A binder at this site on a MarR family transcriptional regulator from Bacillales had to cover nonpolar side chains spread over several helices while accommodating the charged and polar groups among them. All structures, and the direction of every change in binding, came from computation and were not checked by experiment.

The target sequence was: MIAQTYRKLNQLLFLRLKEYEITPEQWSVLYRLSQKDGINQREIAIRTSKDQPTTKRILDCLQKKNLIEKKMSPSDRRAFLIYLTDKGKHLAQQLLPIEQKIMAEISVGMDQAEINQFKNKLLLISENINTLIND

The starting design, an 80-residue minibinder, was: NNSSSSSSSLYGNIYIMIFFWVAILDLLNPDVSEEELEEAEEVLDNLRGQVEFSGDPDLMKIWRTLKKATEIRLEEVRRQ

At the outset, the binder's first helix lay against the target's N-terminal helix and a nonpolar surface that included Met103, Ile106, Phe118 and Leu122. Its second helix also reached the target's N-terminal helix, and its third ran along the target from Lys119 to Asn134. Each step made substitutions in the incumbent, the best binder design up to that point.

The first step changed Gly12 to Glu and Thr65 to Ile, and the variant ranked level with the starting design. Glu12 formed a new salt bridge with target Arg32. Ile65 kept the threonine's packing and reached target Glu127 but, lacking a hydroxyl, lost the hydrogen bond to target Ser126. Gain and loss may have offset each other, and neither substitution was retained.

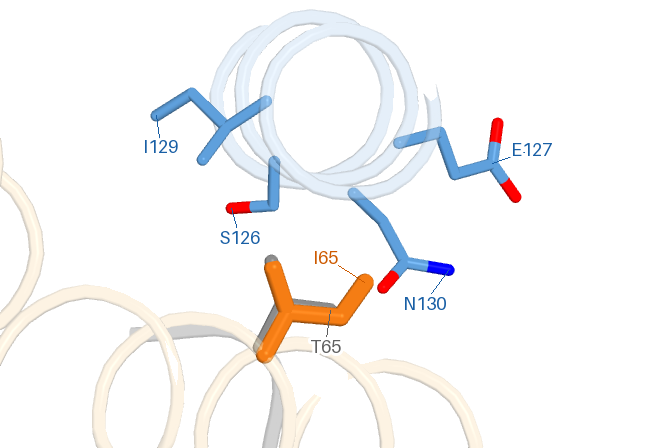
Thr65 to Ile is shown with the old side chain in gray, the new one in orange, and target Ser126, Glu127, Ile129 and Asn130 in blue. In every panel, a dashed line is a polar contact in that particular model; the text counts only contacts that most of the models share.

Ser6 to Leu with Ser7 to Thr left predicted binding essentially unchanged. Both serines, early in the first helix, had only grazed target Tyr31. Leu6 found no steady partner and Thr7 merely brushed target Gln100, so the added carbon probably buried little surface.

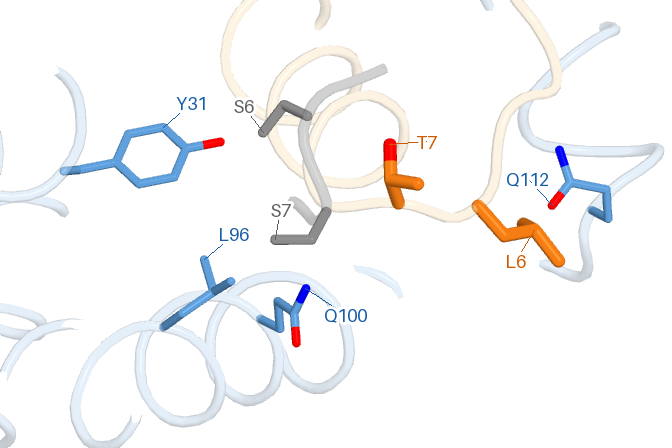
Ser6 to Leu and Ser7 to Thr appear with target Tyr31, Leu96, Gln100 and Gln112.

Changing Ile18 to Ala and Asp56 to Ala weakened predicted binding. Ile18 had rested against target Ile106, whereas the alanine scarcely reached target Phe118. In the loop before the binder's third helix, Ala56 lost the salt bridge to target Lys119. Either the missing nonpolar bulk or the missing charge could have been responsible.

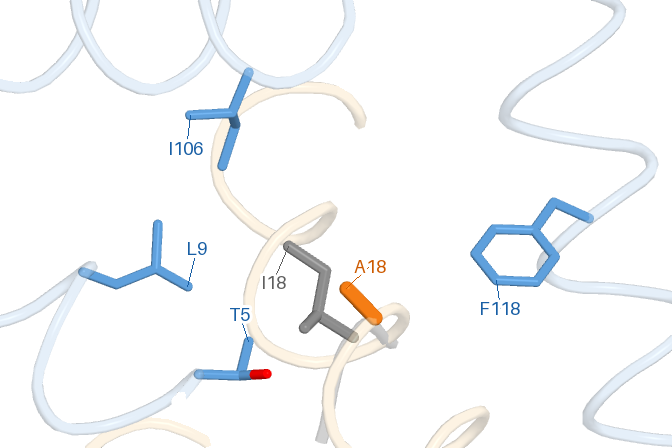
Ile18 to Ala is drawn with target Thr5, Leu9, Ile106 and Phe118.

The variant combining Phe19 to Tyr and Phe20 to Arg ranked far lower. In the incumbent, Phe19 lay against target Ile2, Thr5, Tyr6 and Leu9, and Phe20 against target Leu122. The variant could not be placed reliably on the target, so its contacts were unknown. A hydroxyl and a charge would plausibly be costly to bury in such nonpolar surroundings.

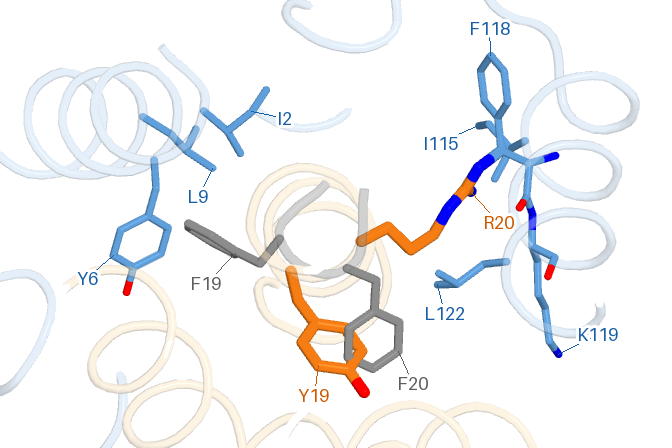
Phe19 to Tyr and Phe20 to Arg are shown with target residues including Ile2, Tyr6, Leu9 and Leu122.

Phe19 to Met and Thr65 to Val made no appreciable difference to the ranking. Met19 stayed against target Thr5 and Tyr6 but left Ile2 and Leu9. Val65, similar in shape to threonine, preserved the packing without the hydrogen bond to target Ser126. Neither that bond nor an aromatic ring at binder position 19 appeared essential.

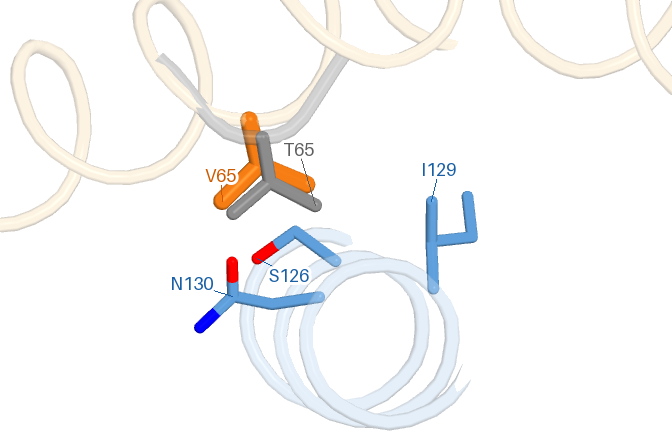
Thr65 to Val appears beside target Ser126, Ile129 and Asn130.

With Phe19 to Ala and Leu25 to Phe, predicted binding was weaker. Ala19 retained only target Tyr6, while the contact of binder position 25 moved from target Met1 to Ile2. Binder Tyr15 gained a hydrogen bond to target Tyr6, but the second helix lost contacts with target Ile2 and Ala3. Poorer coverage of the target's N-terminal helix was a likely cause.

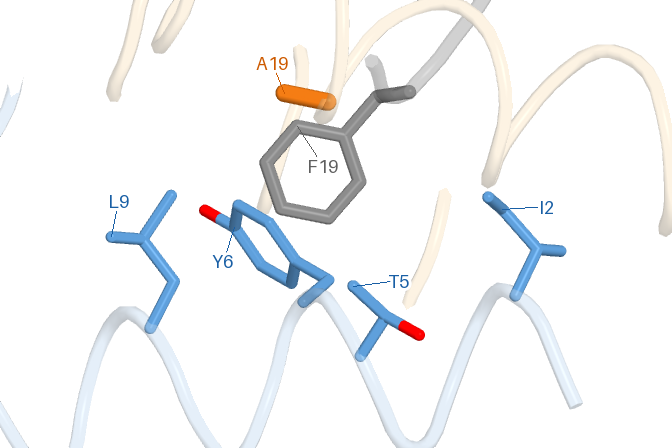
Phe19 to Ala is drawn with target Ile2, Thr5, Tyr6 and Leu9.

Val43 to Gln together with Ile62 to Phe ranked far below the incumbent, which was still the starting design. Val43 in the second helix had touched target Ile2 and Tyr6, and Ile62 in the third had met target Leu122, Leu123 and Ser126. No dependable bound arrangement emerged. A polar amide at the former site or a bulky ring at the latter may have disrupted the fit.

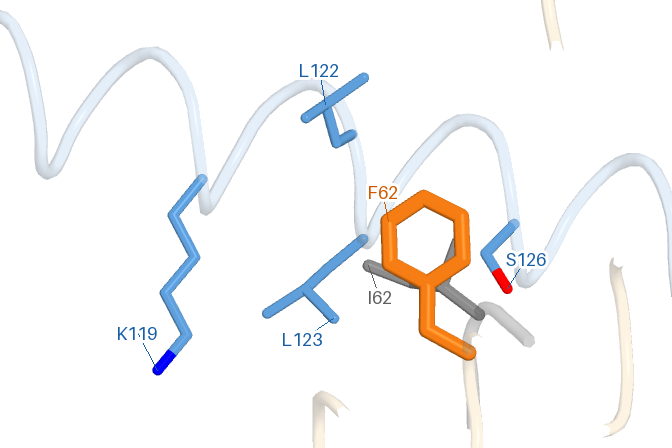
Ile62 to Phe is shown with target Lys119, Leu122, Leu123 and Ser126.

Ser9 to Val and Phe19 to Leu strengthened predicted binding, and this variant became the incumbent. Binder position 9 had no steady target contact before or after. Leu19 kept target Thr5, Tyr6 and Leu9 while releasing Ile2, whose backbone now formed a hydrogen bond with binder Asp26. The smaller leucine may have let the helices settle together, although a contribution from Val9 could not be excluded.

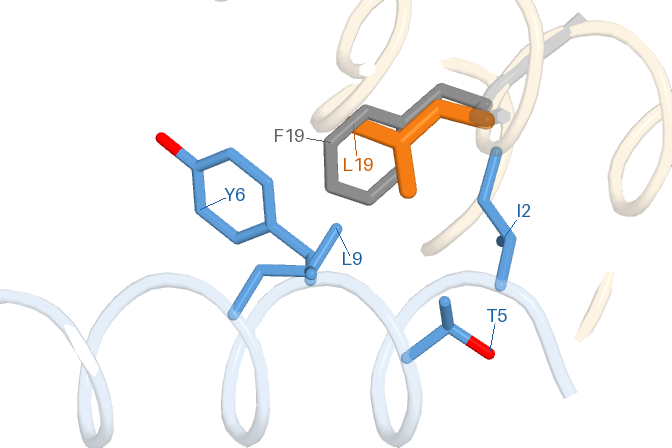
Phe19 to Leu appears with target Ile2, Thr5, Tyr6 and Leu9.

The next step, Leu19 to Val with Lys68 to Leu, ranked lower than the new incumbent. The shorter Val19 touched target Ile2 and Tyr6 but no longer Thr5 or Leu9. In the third helix, Leu68 stayed on target Ile133 but could not reproduce the lysine's hydrogen bond to target Asn134. Both losses were plausible contributors.

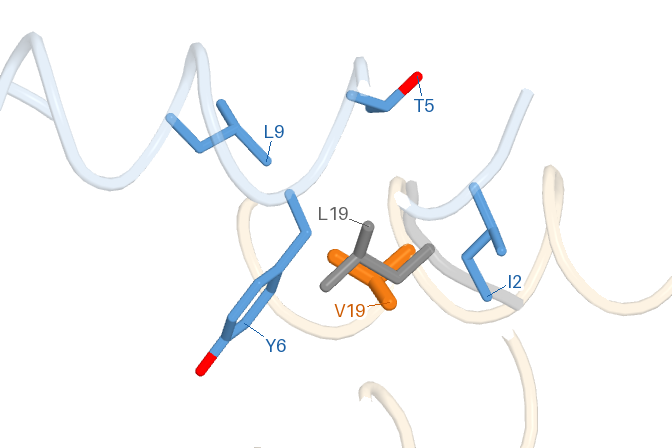
Leu19 to Val is drawn beside target Ile2, Thr5, Tyr6 and Leu9.

After Ile14 to Glu and Leu19 to Ile, predicted binding weakened. Ile14 had nestled among target Met103, Ile106, Ser107 and Phe118, whereas Glu14 touched only target Met103 and Ile115, neither able to offset its charge. Ile19, though the same size as leucine, lost target Thr5 and Leu9 as valine had, suggesting that branching next to the backbone fitted poorly here.

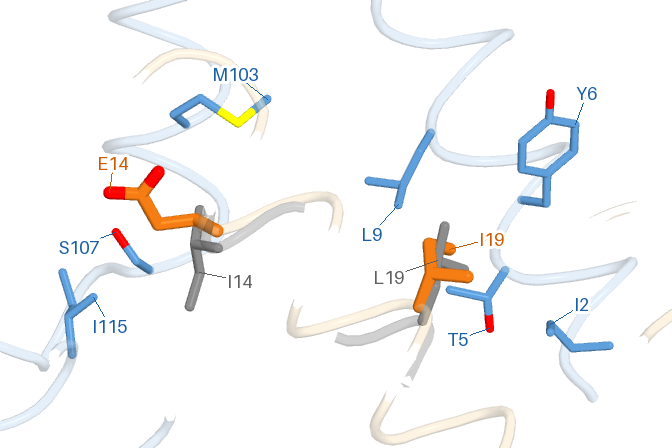
Ile14 to Glu and Leu19 to Ile are shown with target Ile2, Thr5, Tyr6, Leu9, Met103, Ser107 and Ile115.

Ala23 to Tyr with Glu39 to Phe ranked about equal to the incumbent and was not kept. Tyr23 leaned on target Ile2, which alanine had hardly reached, and Phe39 in the second helix added target Tyr6 to the existing contact with Ala3. The rings were accommodated, but the contacts did not explain why extra packing brought no benefit.

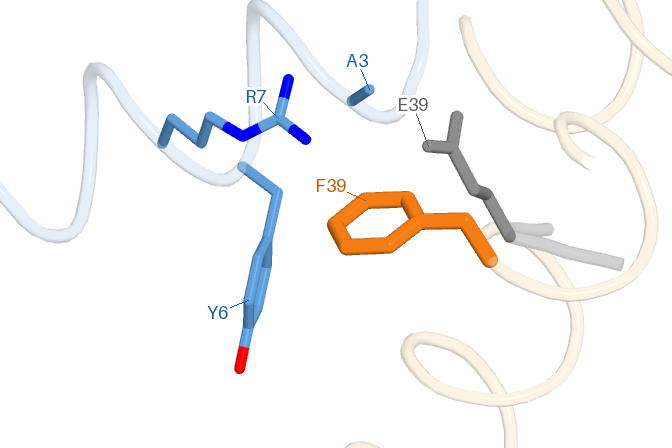
Glu39 to Phe appears with target Ala3, Tyr6 and Arg7.

Glu39 to Tyr and Ile62 to Glu made predicted binding much weaker. Tyr39 touched target Ala3 and Tyr6, as the tolerated phenylalanine had. Glu62 remained against target Leu122, Leu123 and Ser126, while binder Thr65 lost its hydrogen bond to that serine. The likelier cause was the carboxylate at position 62, which would have to shed water to sit among leucines.

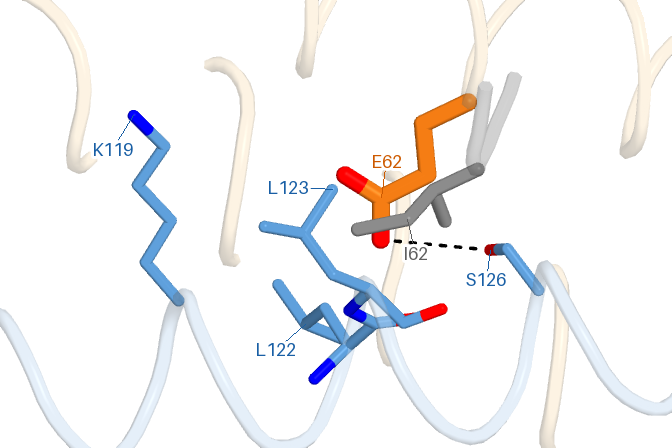
Ile62 to Glu is drawn with target Lys119, Leu122, Leu123 and Ser126.

Pairing Gln50 to Trp with Ile62 to His gave a far lower rank. Gln50 in the second helix had skimmed target Arg32, whereas Trp50 lay on target Ser28 and Tyr31. His62 kept the isoleucine's neighbours and added a hydrogen bond to target Ser126. These contacts alone did not explain the decline, though a polar ring may have suited the target's leucines poorly.

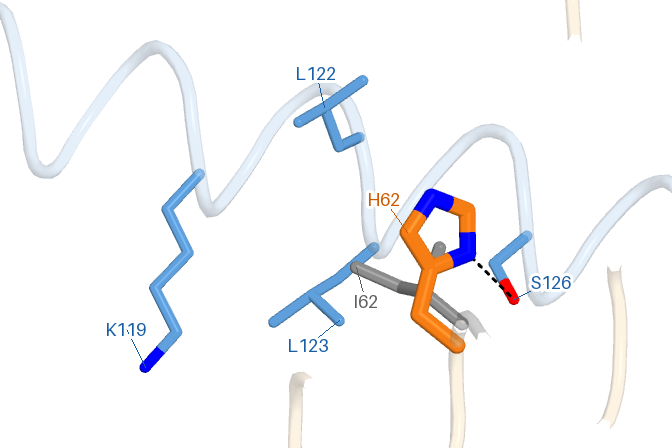
Ile62 to His is shown beside target Lys119, Leu122, Leu123 and Ser126.

For Leu10 to Pro with Leu66 to Arg, predicted binding was far weaker. Pro10 gave up contact with target Gln112 and Ile115, and nearby binder Ile14 shifted away from target Ile106 and Phe118, consistent with proline distorting the first helix. Arg66 replaced a marginal contact with target Ile129 by a hydrogen bond to target Ser126, but may have brought its charge too near nonpolar side chains.

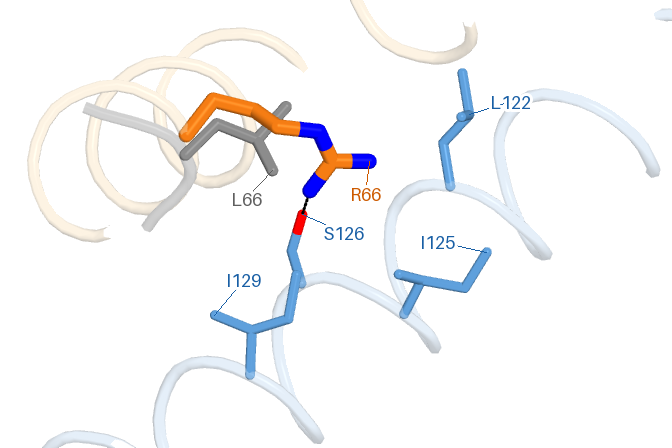
Leu66 to Arg appears with target Leu122, Ile125, Ser126 and Ile129.

A variant carrying Gly12 to Lys and Leu19 to Val ranked lower. Lys12 made only glancing contact with target Tyr31 and Met103, while Val19 exchanged target Thr5, Tyr6 and Leu9 for Ile2 alone. Valine had now accompanied a decline with two different partners, which implicated it without isolating its effect.

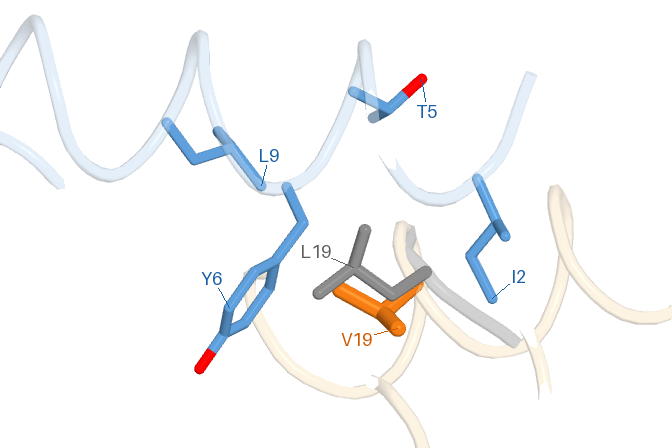
Leu19 to Val is shown with target Ile2, Thr5, Tyr6 and Leu9.

Trp21 to Tyr with Val22 to Ala ranked higher, and both substitutions were carried forward. Tyr21 preserved the packing against target Phe118 and Leu122, and Ala22 kept target Met1 and Ile2 while losing Thr5. Binder Leu19 now reached target Ile2, binder Asp26 gained a hydrogen bond to the backbone of target Met1, and binder Glu39 formed a salt bridge with target Arg7. Reduced bulk on the first helix may have allowed these neighbours a closer approach.

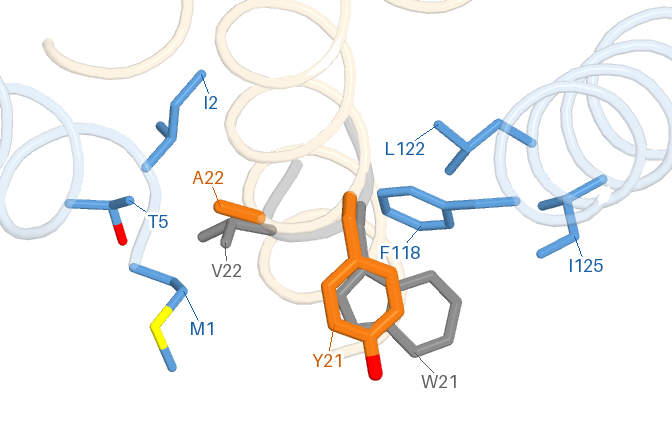
Trp21 to Tyr and Val22 to Ala are drawn with target Met1, Ile2, Thr5, Phe118, Leu122 and Ile125.

Ser8 to Ala and Tyr21 to Ala left the rank about where it was, so the incumbent stood. Ala8 settled against target Gln100, which serine had only brushed, and Ala21 kept target Phe118 but lost Leu122. A large ring at binder position 21 seemed dispensable, unless Ala8 had compensated for its removal.

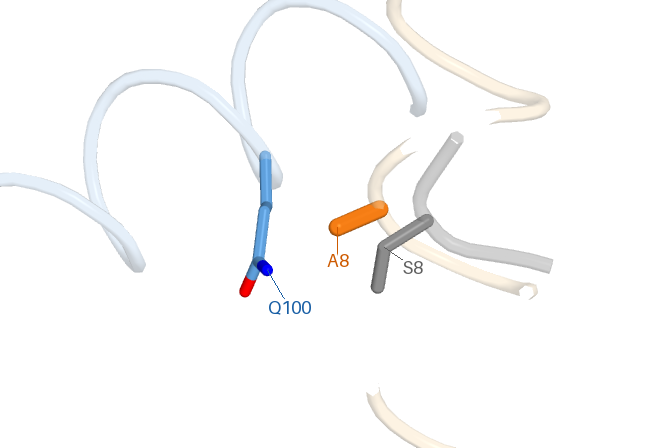
Ser8 to Ala appears beside target Gln100.

With Ser8 to Thr and Leu25 to Ile, predicted binding was similar to the incumbent's, and neither was adopted. Thr8 lost the faint contact with target Gln100, while Ile25 met target Met1 as leucine had. These conservative substitutions apparently altered little at the interface.

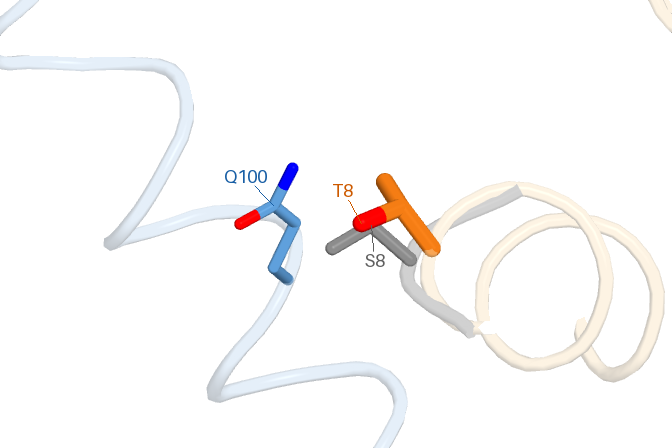
Ser8 to Thr is drawn with target Gln100.

Glu39 to Arg and Ala40 to Lys lowered the rank sharply. Glu39 had touched target Ala3 and paired with target Arg7, and Ala40 had lain just within reach of target Ile2. The variant had no reliable modelled position on the target. Repulsion from target Arg7 and crowding by the long side chains were both possible explanations.

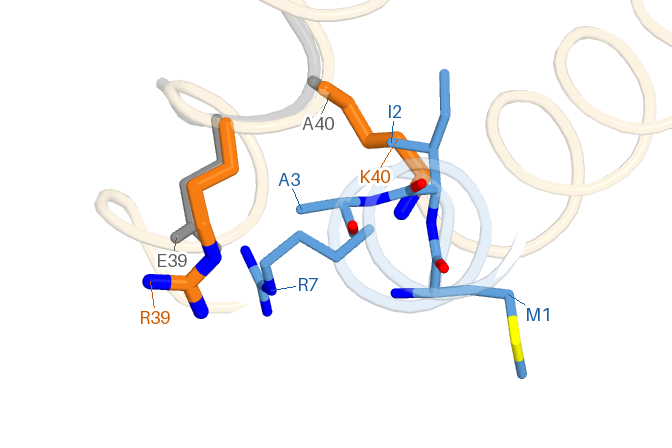
Glu39 to Arg and Ala40 to Lys are overlaid on the earlier design's pose, with target Met1, Ile2, Ala3 and Arg7.

The best design overall carried Ser9 to Val, Phe19 to Leu, Trp21 to Tyr and Val22 to Ala. It ranked far higher than the start, and its interface was predicted with confidence.

Its sequence was: NNSSSSSSVLYGNIYIMILFYAAILDLLNPDVSEEELEEAEEVLDNLRGQVEFSGDPDLMKIWRTLKKATEIRLEEVRRQ

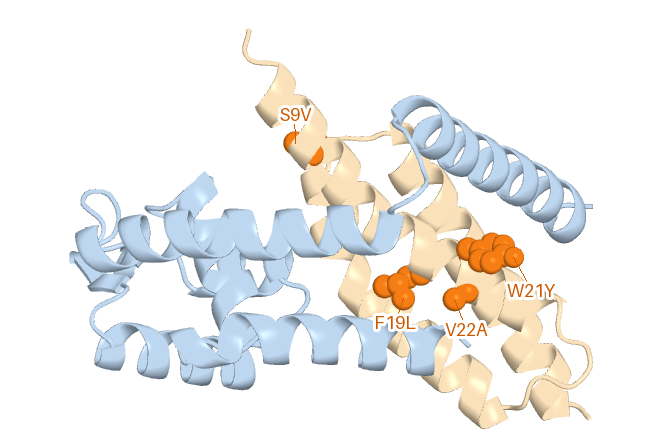
The whole final complex is shown with the target in pale blue, the binder in pale orange, and side chains that differ from the start as orange spheres.

Taken together, the predictions favored a nonpolar binder face whose fit mattered more than its bulk. On the first helix, Ile14, Tyr15, Met17 and Ile18 covered the surface around target Met103, Ile106 and Phe118. Against the target's N-terminal helix, the favored design had leucine at position 19 and a small residue at 22, supported by Val43. Ile62 supplied an aliphatic partner for target Leu122 and Leu123. Around this core, binder Asp26 engaged the target's N-terminal backbone, Glu39 paired with target Arg7, and Asp56 and Asp58 paired with target Lys119. Binder positions 6 to 8, 21 and 65 appeared comparatively tolerant.

Because substitutions came in pairs, the cautions for individual positions remained inferences. The predictions disfavored designs with alanine, valine or isoleucine at 19, alanines at 18 and 56, charged or polar residues at 14, 20, 43 or 66, a charged or ring-bearing residue at 62, proline at 10, or positive charges at 39 and 40. They favored well-fitted nonpolar side chains at the centre of the interface, with acidic groups at its edges facing the target's basic residues.